Researcher: The target is a helix-hairpin-helix domain-containing protein from a Nitrospirota bacterium.

Target sequence: MLPDRQSAAVPNRSSTRRLDLNRATKQDLDALPGVGPKLAERIMKYRQSMGVFQSLDDLRGVKGIGKKTFERIRPLVTVTPGDKSVDRENNAT

Starting minibinder: SYRPVLVPARYRGRDIYATLQVPEEVEEDTAEVRVLRAIDENGNRVRIEEGALYRRYSRATIRRIFAYVDSGDPGIELVVDLDAQ

The two are predicted to dock like this:
């Protein structure tokens, strides 16, 4: 079998890698199917308002992400709870 | 169950965006909605006074909130009033 030629192994990043919504740029979001510049901006605004995405279901609070769009992007995205980035973050208001 | 949703809102005569915790099913004529966070148009945090963090809205208003959020139609408009009644 062809050996992978990179020493920093990037195992099969093209088909199984998911975009982390808490680290995604607007450009990353714009590249998702069904997500254009305006929808990407609204996703970023939601994250800015809440501080983080807590689950993929948070996308349903963004105007314009309906069931069809949500199902199309769901396999392409993930949410990593950021214990490294914000371990004291809470949703108390 | 409850669903956080980002909506346009009016607060102290100004247009902002609020993330509201809205009940998905309303069994009574009204239900309580909680303001989780608010930001201005530039994304800066807006402080909401204690008296405006919890508001009761009619079932019709709550249905309008979800109609707005669930629609991709830019012609559907909504402004949630956070000022005291």

Modeller: All structures and outcomes here are predicted rather than measured, and real binding may differ.

Researcher: With the starting binder as the template, will the target be bound less tightly after P4E/Y17F?

Modeller: Yes, less tightly in the prediction. Pro4 grazes target Tyr46 and Gly61, and Tyr17 rests against target Lys45. The variant has no reliable placement. Glu4 might repel target Asp58, but this step isolates neither substitution.

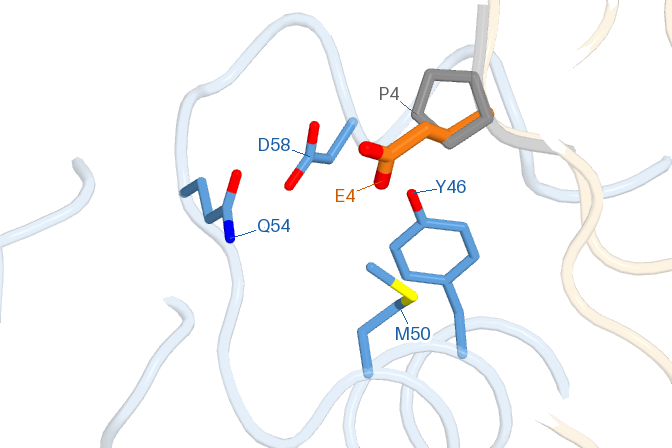
P4E overlaid on the template's pose near target Tyr46, Met50, Gln54 and Asp58, with the old side chain gray, the new orange and target residues blue. In every panel, a dashed line is a polar contact in that particular model; a bond that most other predictions lack is treated as absent in the text.

Researcher: Is binding preserved, improved or reduced following L6V/Y17F/Y68F?

Modeller: Predicted binding is reduced. Leu6 lies against target Lys45 and Tyr46 and hydrogen-bonds backbone to backbone with Gly61, while the binder's two tyrosines meet target Lys45 and Lys63. Valine may be too short, though the new pose is uncertain and any of the three could matter.

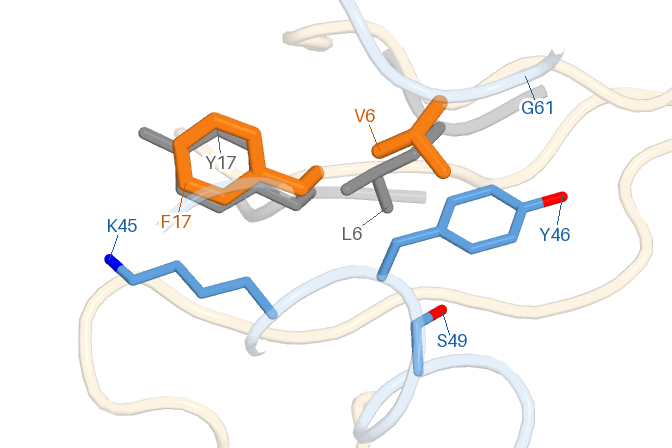
L6V/Y17F beside target Lys45, Tyr46, Ser49 and Gly61.

Researcher: If I39D were made, would binding suffer?

Modeller: Yes, it is expected to. Ile39 covers target Lys45 and Ser49, and the variant cannot be placed confidently. A charge near the lysine apparently cannot replace that nonpolar contact.

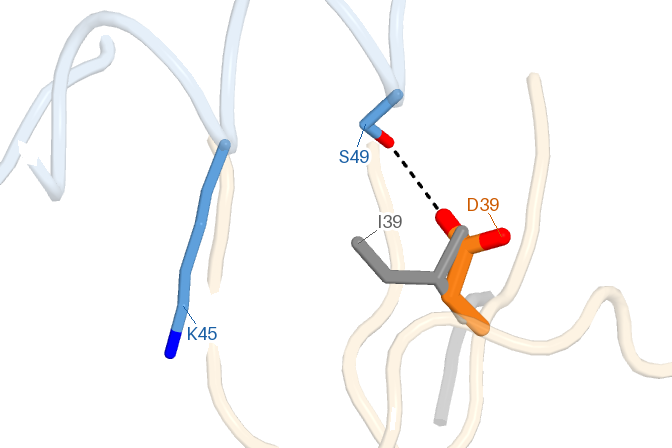
I39D beside target Lys45 and Ser49.

Researcher: Will the target be held less tightly after R37S/I39Q?

Modeller: Yes, as modelled. Arg37 and Ile39 both lean on target Ser49. Shortening one and making the other polar may weaken that packing, but the new contacts are uncertain.

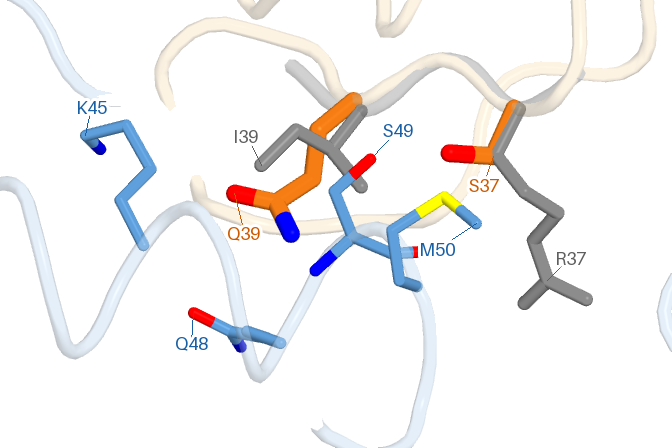
R37S/I39Q overlaid on the template's pose near target Lys45, Gln48, Ser49 and Met50.

Researcher: Does R34V/L36N preserve, improve or reduce binding?

Modeller: Predicted binding is preserved, and the template stays. Binder position 34 has no stable contact either way. Asn36 only brushes target Met50, where Leu36 packs, so that contact seems dispensable.

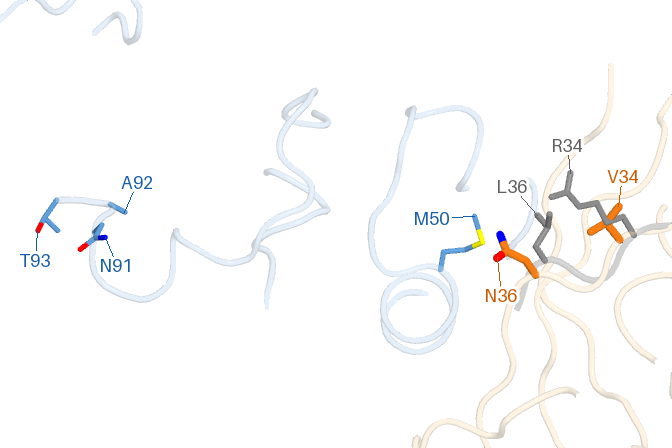
R34V/L36N with target Met50, Asn91, Ala92 and Thr93.

Researcher: Would binding suffer with I39T?

Modeller: Yes, in the prediction. Threonine keeps isoleucine's branching but is smaller and more polar, and no dependable pose emerges. This again suggests that target Lys45 and Ser49 favor nonpolar bulk here.

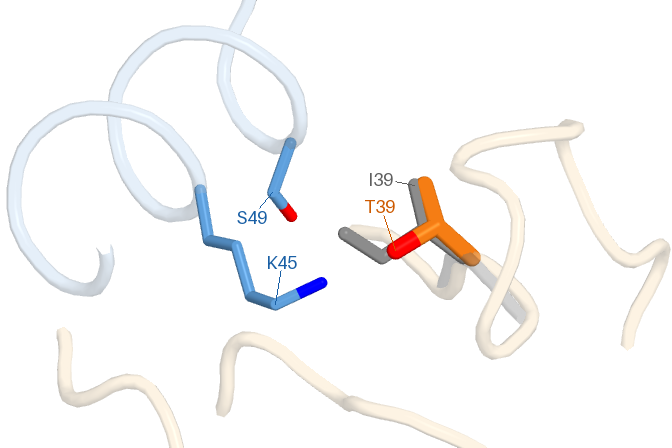
I39T beside target Lys45 and Ser49.

Researcher: Will the target be bound less tightly after T19V?

Modeller: No, more tightly as modelled, and this becomes the template. Valine gives up Thr19's hydrogen bond to target Ser49 but stays against Met50, whose greasy side chain probably prefers a methyl to a hydroxyl. Binder Val69 also gains a backbone hydrogen bond with target Gly64.

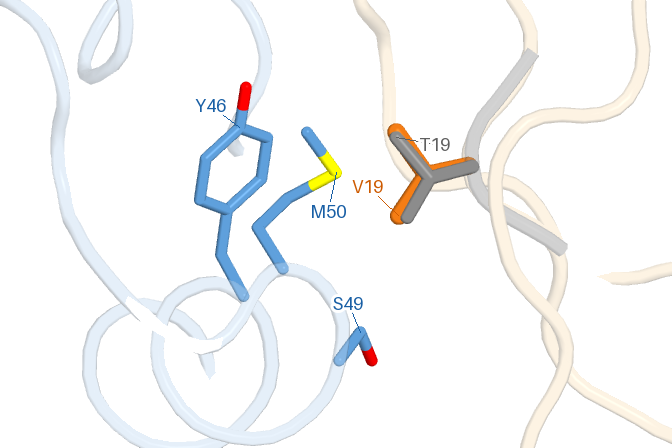
T19V beside target Tyr46, Ser49 and Met50.

Researcher: Is binding preserved, improved or reduced following E49R?

Modeller: Preserved, by prediction, so the template stays. Neither side chain steadily reaches the target from this binder loop. Ile39 loses its contact with target Lys45 at no apparent cost.

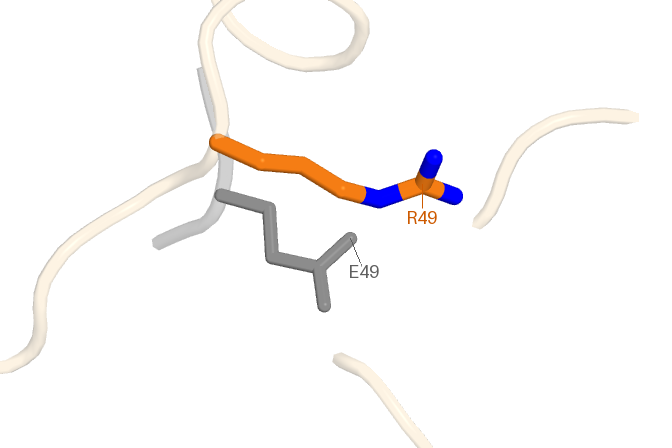
E49R, with no target residue near enough to draw.

Researcher: If R3Q/V5F/Y17M were made, would binding suffer?

Modeller: Yes, predicted binding suffers greatly. Arg3, Val5 and Tyr17 meet target Arg60, Gly61 and Lys45 respectively, and the variant has no trustworthy pose. Phenylalanine may crowd that glycine, though its effect is not isolated.

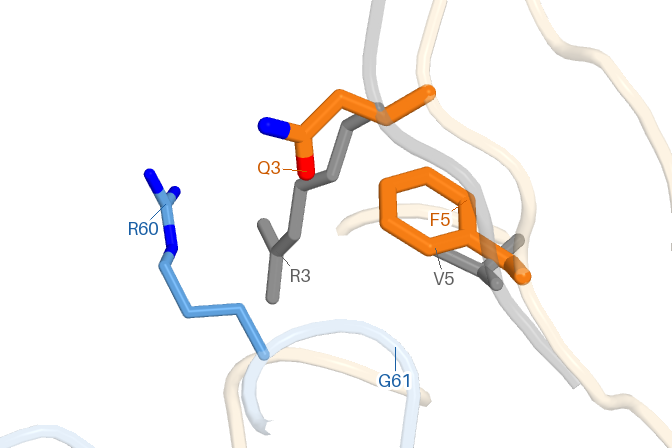
R3Q/V5F beside target Arg60 and Gly61.

Researcher: Will P4R/G72D loosen binding?

Modeller: No, predicted binding is much tighter, and both enter the template. Where Pro4 hardly reaches the target, Arg4 forms a salt bridge with target Asp58 and a hydrogen bond to Gln54. Asp72 settles against target Gly64, which Gly72 only skims. The arginine's bonds plausibly help, but either substitution may contribute.

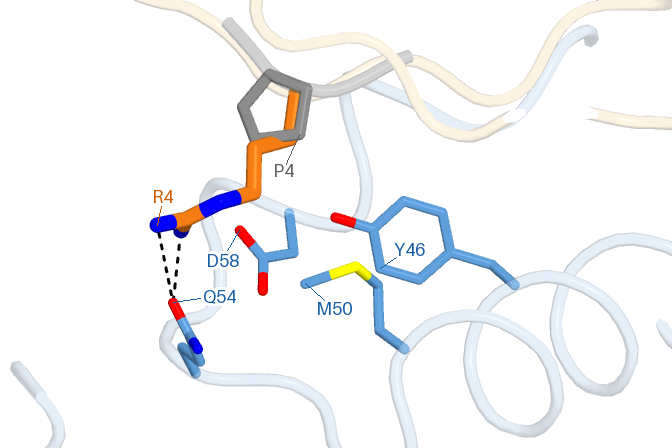
P4R beside target Tyr46, Met50, Gln54 and Asp58.

Researcher: Does Y17D/E25D/D70E preserve, improve or reduce binding?

Modeller: It improves computed binding, giving a new template. Asp17 keeps tyrosine's contact with target Lys45 and adds a salt bridge, a likely but unisolated cause. Binder position 25 still lacks steady contact and position 70 still grazes target Gly66, while binder Gly43 loses its backbone hydrogen bond to target Gln48.

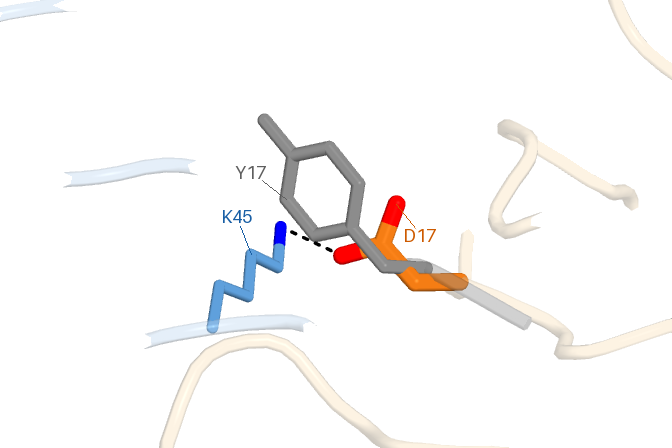
Y17D beside target Lys45.

Researcher: Would binding suffer with D17Y/I39L/S71D?

Modeller: Yes, severely, as modelled. Tyr17 forfeits the salt bridge to target Lys45, while Leu39 still meets target Ser49. Asp71 trades a backbone hydrogen bond to target Lys63 for a salt bridge and contact with Gly64, and binder Leu36 leaves target Met50. The gains apparently cannot cover the losses.

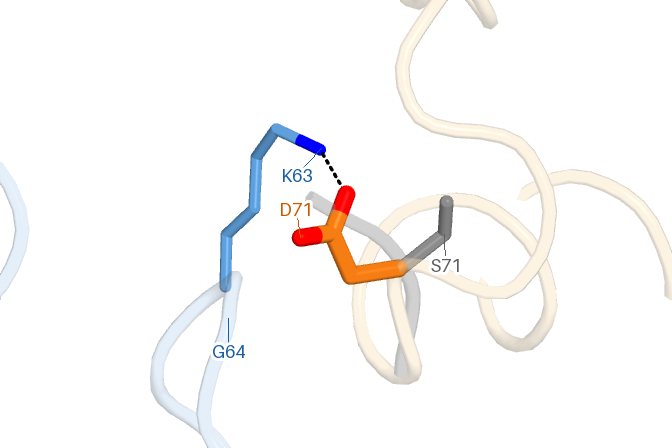
S71D beside target Lys63 and Gly64.

Researcher: Will the target be bound less tightly after G51V/V69G/E70D?

Modeller: Yes, far less tightly in the prediction. Gly69 loses valine's packing against target Gly61 and its backbone bond with Gly64, and may loosen the binder's helix. Asp70 gains a salt bridge to target Arg60, seemingly too little to compensate. Binder position 51 has no steady contact either way.

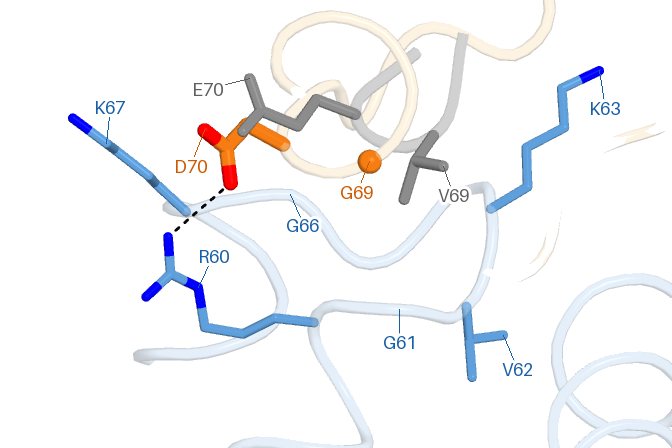
V69G/E70D among target Arg60, Gly61, Val62, Lys63, Gly66 and Lys67.

Researcher: Is binding preserved, improved or reduced following R3V/E49R?

Modeller: Predicted binding is improved, and both join the template. Val3 still touches target Arg60 without Arg3's like charge. Since E49R alone is neutral in an earlier step and still lacks steady contact, relief of repulsion is the likelier cause. Among other shifts, binder Arg4 swaps its hydrogen bond to target Gln54 for a backbone one to Tyr46, and binder Arg37 bonds to target Met50's backbone as binder Leu36 loses contact.

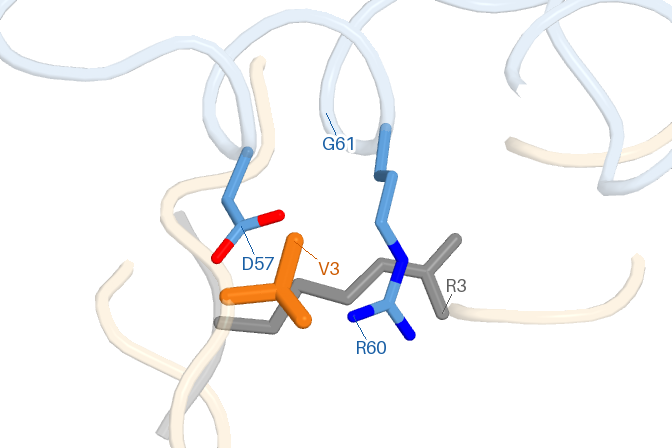
R3V beside target Asp57, Arg60 and Gly61.

Researcher: If V69Y were made, would binding suffer?

Modeller: Yes, a large loss is predicted. Val69 fits against the target loop at Gly61 and Gly64, whereas the variant finds no convincing pose. The ring is probably too large for that spot.

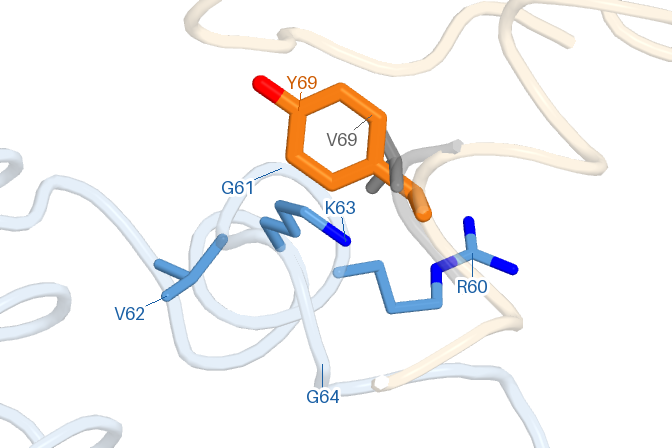
V69Y beside target Arg60 through Gly64.

Researcher: Will V69F/E70K weaken binding?

Modeller: Yes, sharply, as computed. Phe69 keeps the backbone bond with target Gly64 but rests on Lys63 instead of Gly61. Lys70 loses glutamate's faint contacts with target Ile65 and Gly66. Both bulk and added positive charge near this basic loop may hurt.

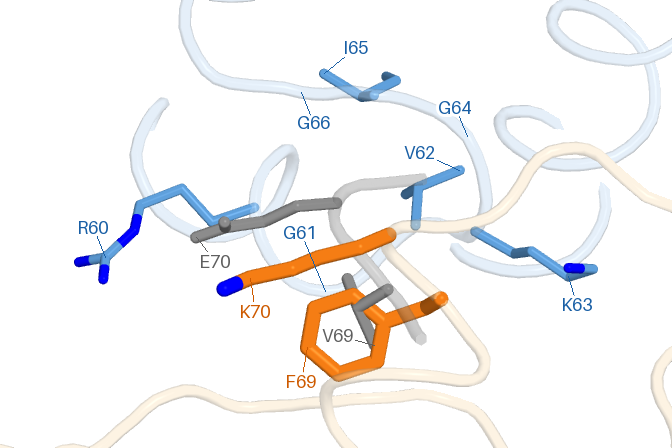
V69F/E70K beside target Arg60 through Gly66.

Researcher: Does E24I/L36F preserve, improve or reduce binding?

Modeller: It reduces predicted binding. Ile24 loses glutamate's salt bridge to target Arg60. Phe36 and binder Arg4 gain contact with target Met50, and Arg4 bonds to target Gln54 again, but the salt bridge seems to matter more.

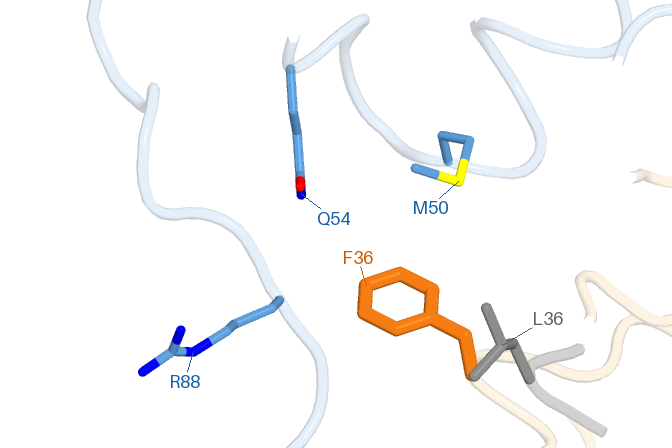
L36F with target Met50, Gln54 and Arg88.

Researcher: Would binding suffer with Y68T?

Modeller: Yes, it is expected to. Thr68 keeps the backbone hydrogen bond to target Lys63 but loses the ring's packing along that lysine. This probably explains the drop, despite binder Arg4 gaining contact with target Met50.

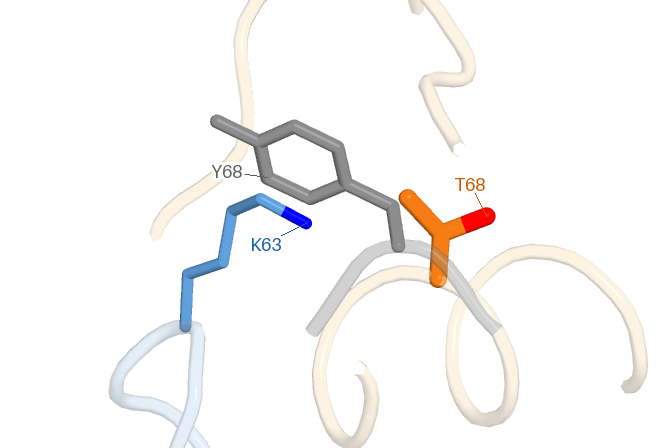
Y68T beside target Lys63.

Researcher: Will the target be bound less tightly after L6Y/V69Y?

Modeller: Yes, far less tightly by prediction. Leu6 nestles against target Lys45, Tyr46 and Ser49, and Val69 against target Gly61, while the variant's placement is unreliable. V69Y alone is already very damaging, so this says little about L6Y.

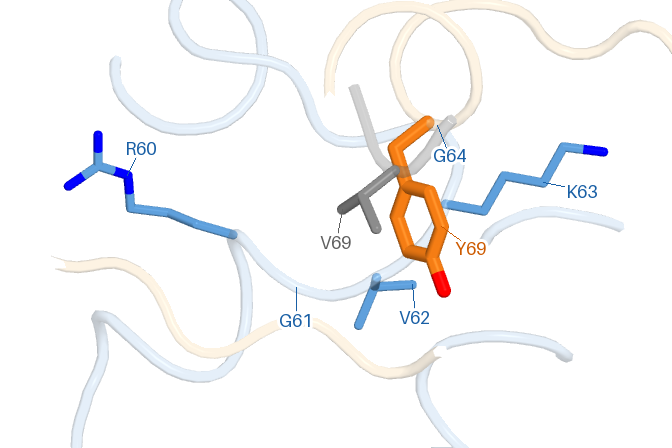
V69Y near target Arg60 through Gly64.

Researcher: Which design is best overall?

Modeller: The template carrying R3V/P4R/Y17D/T19V/E25D/E49R/D70E/G72D. It is predicted to bind far better than the start, with a confidently modelled interface.

Its sequence: SYVRVLVPARYRGRDIDAVLQVPEDVEEDTAEVRVLRAIDENGNRVRIREGALYRRYSRATIRRIFAYVESDDPGIELVVDLDAQ

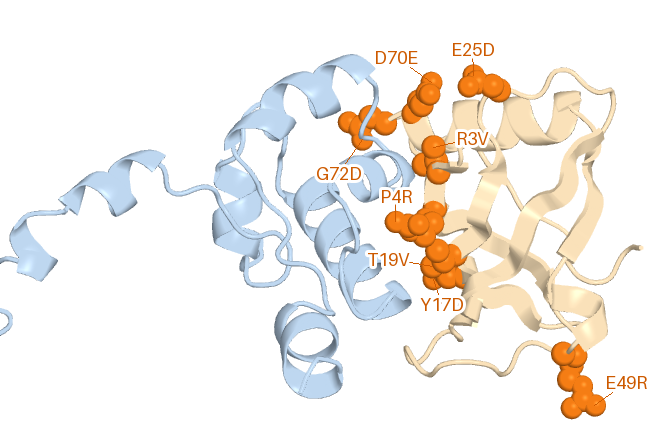
The final complex, with the target pale blue, the binder pale orange and substituted side chains as orange spheres.

Researcher: What does this target want from a binder?

Modeller: The predictions favor complementary charges: binder Arg4 opposite target Asp58, and binder Asp17, Glu24 and Asp72 opposite target Lys45, Arg60 and Arg42 respectively.

They also favor modest nonpolar side chains. Binder Leu6, Val19 and Ile39 cover the target helix from Lys45 to Met50, Val3 meets target Arg60, and Val5 and Val69 sit against target Gly61. Binder Tyr68 lays its ring along target Lys63, and backbone hydrogen bonds from binder positions 6, 68, 69, 71 and 73 secure target Gly61, Lys63 and Gly64.

The predictions argue against polar residues at binder position 39, an aromatic ring at 69 and losing the ring at 68. Less directly, since these come with other substitutions, they disfavor glycine at 69, a positive charge at 3 and removing the acids at 17 or 24.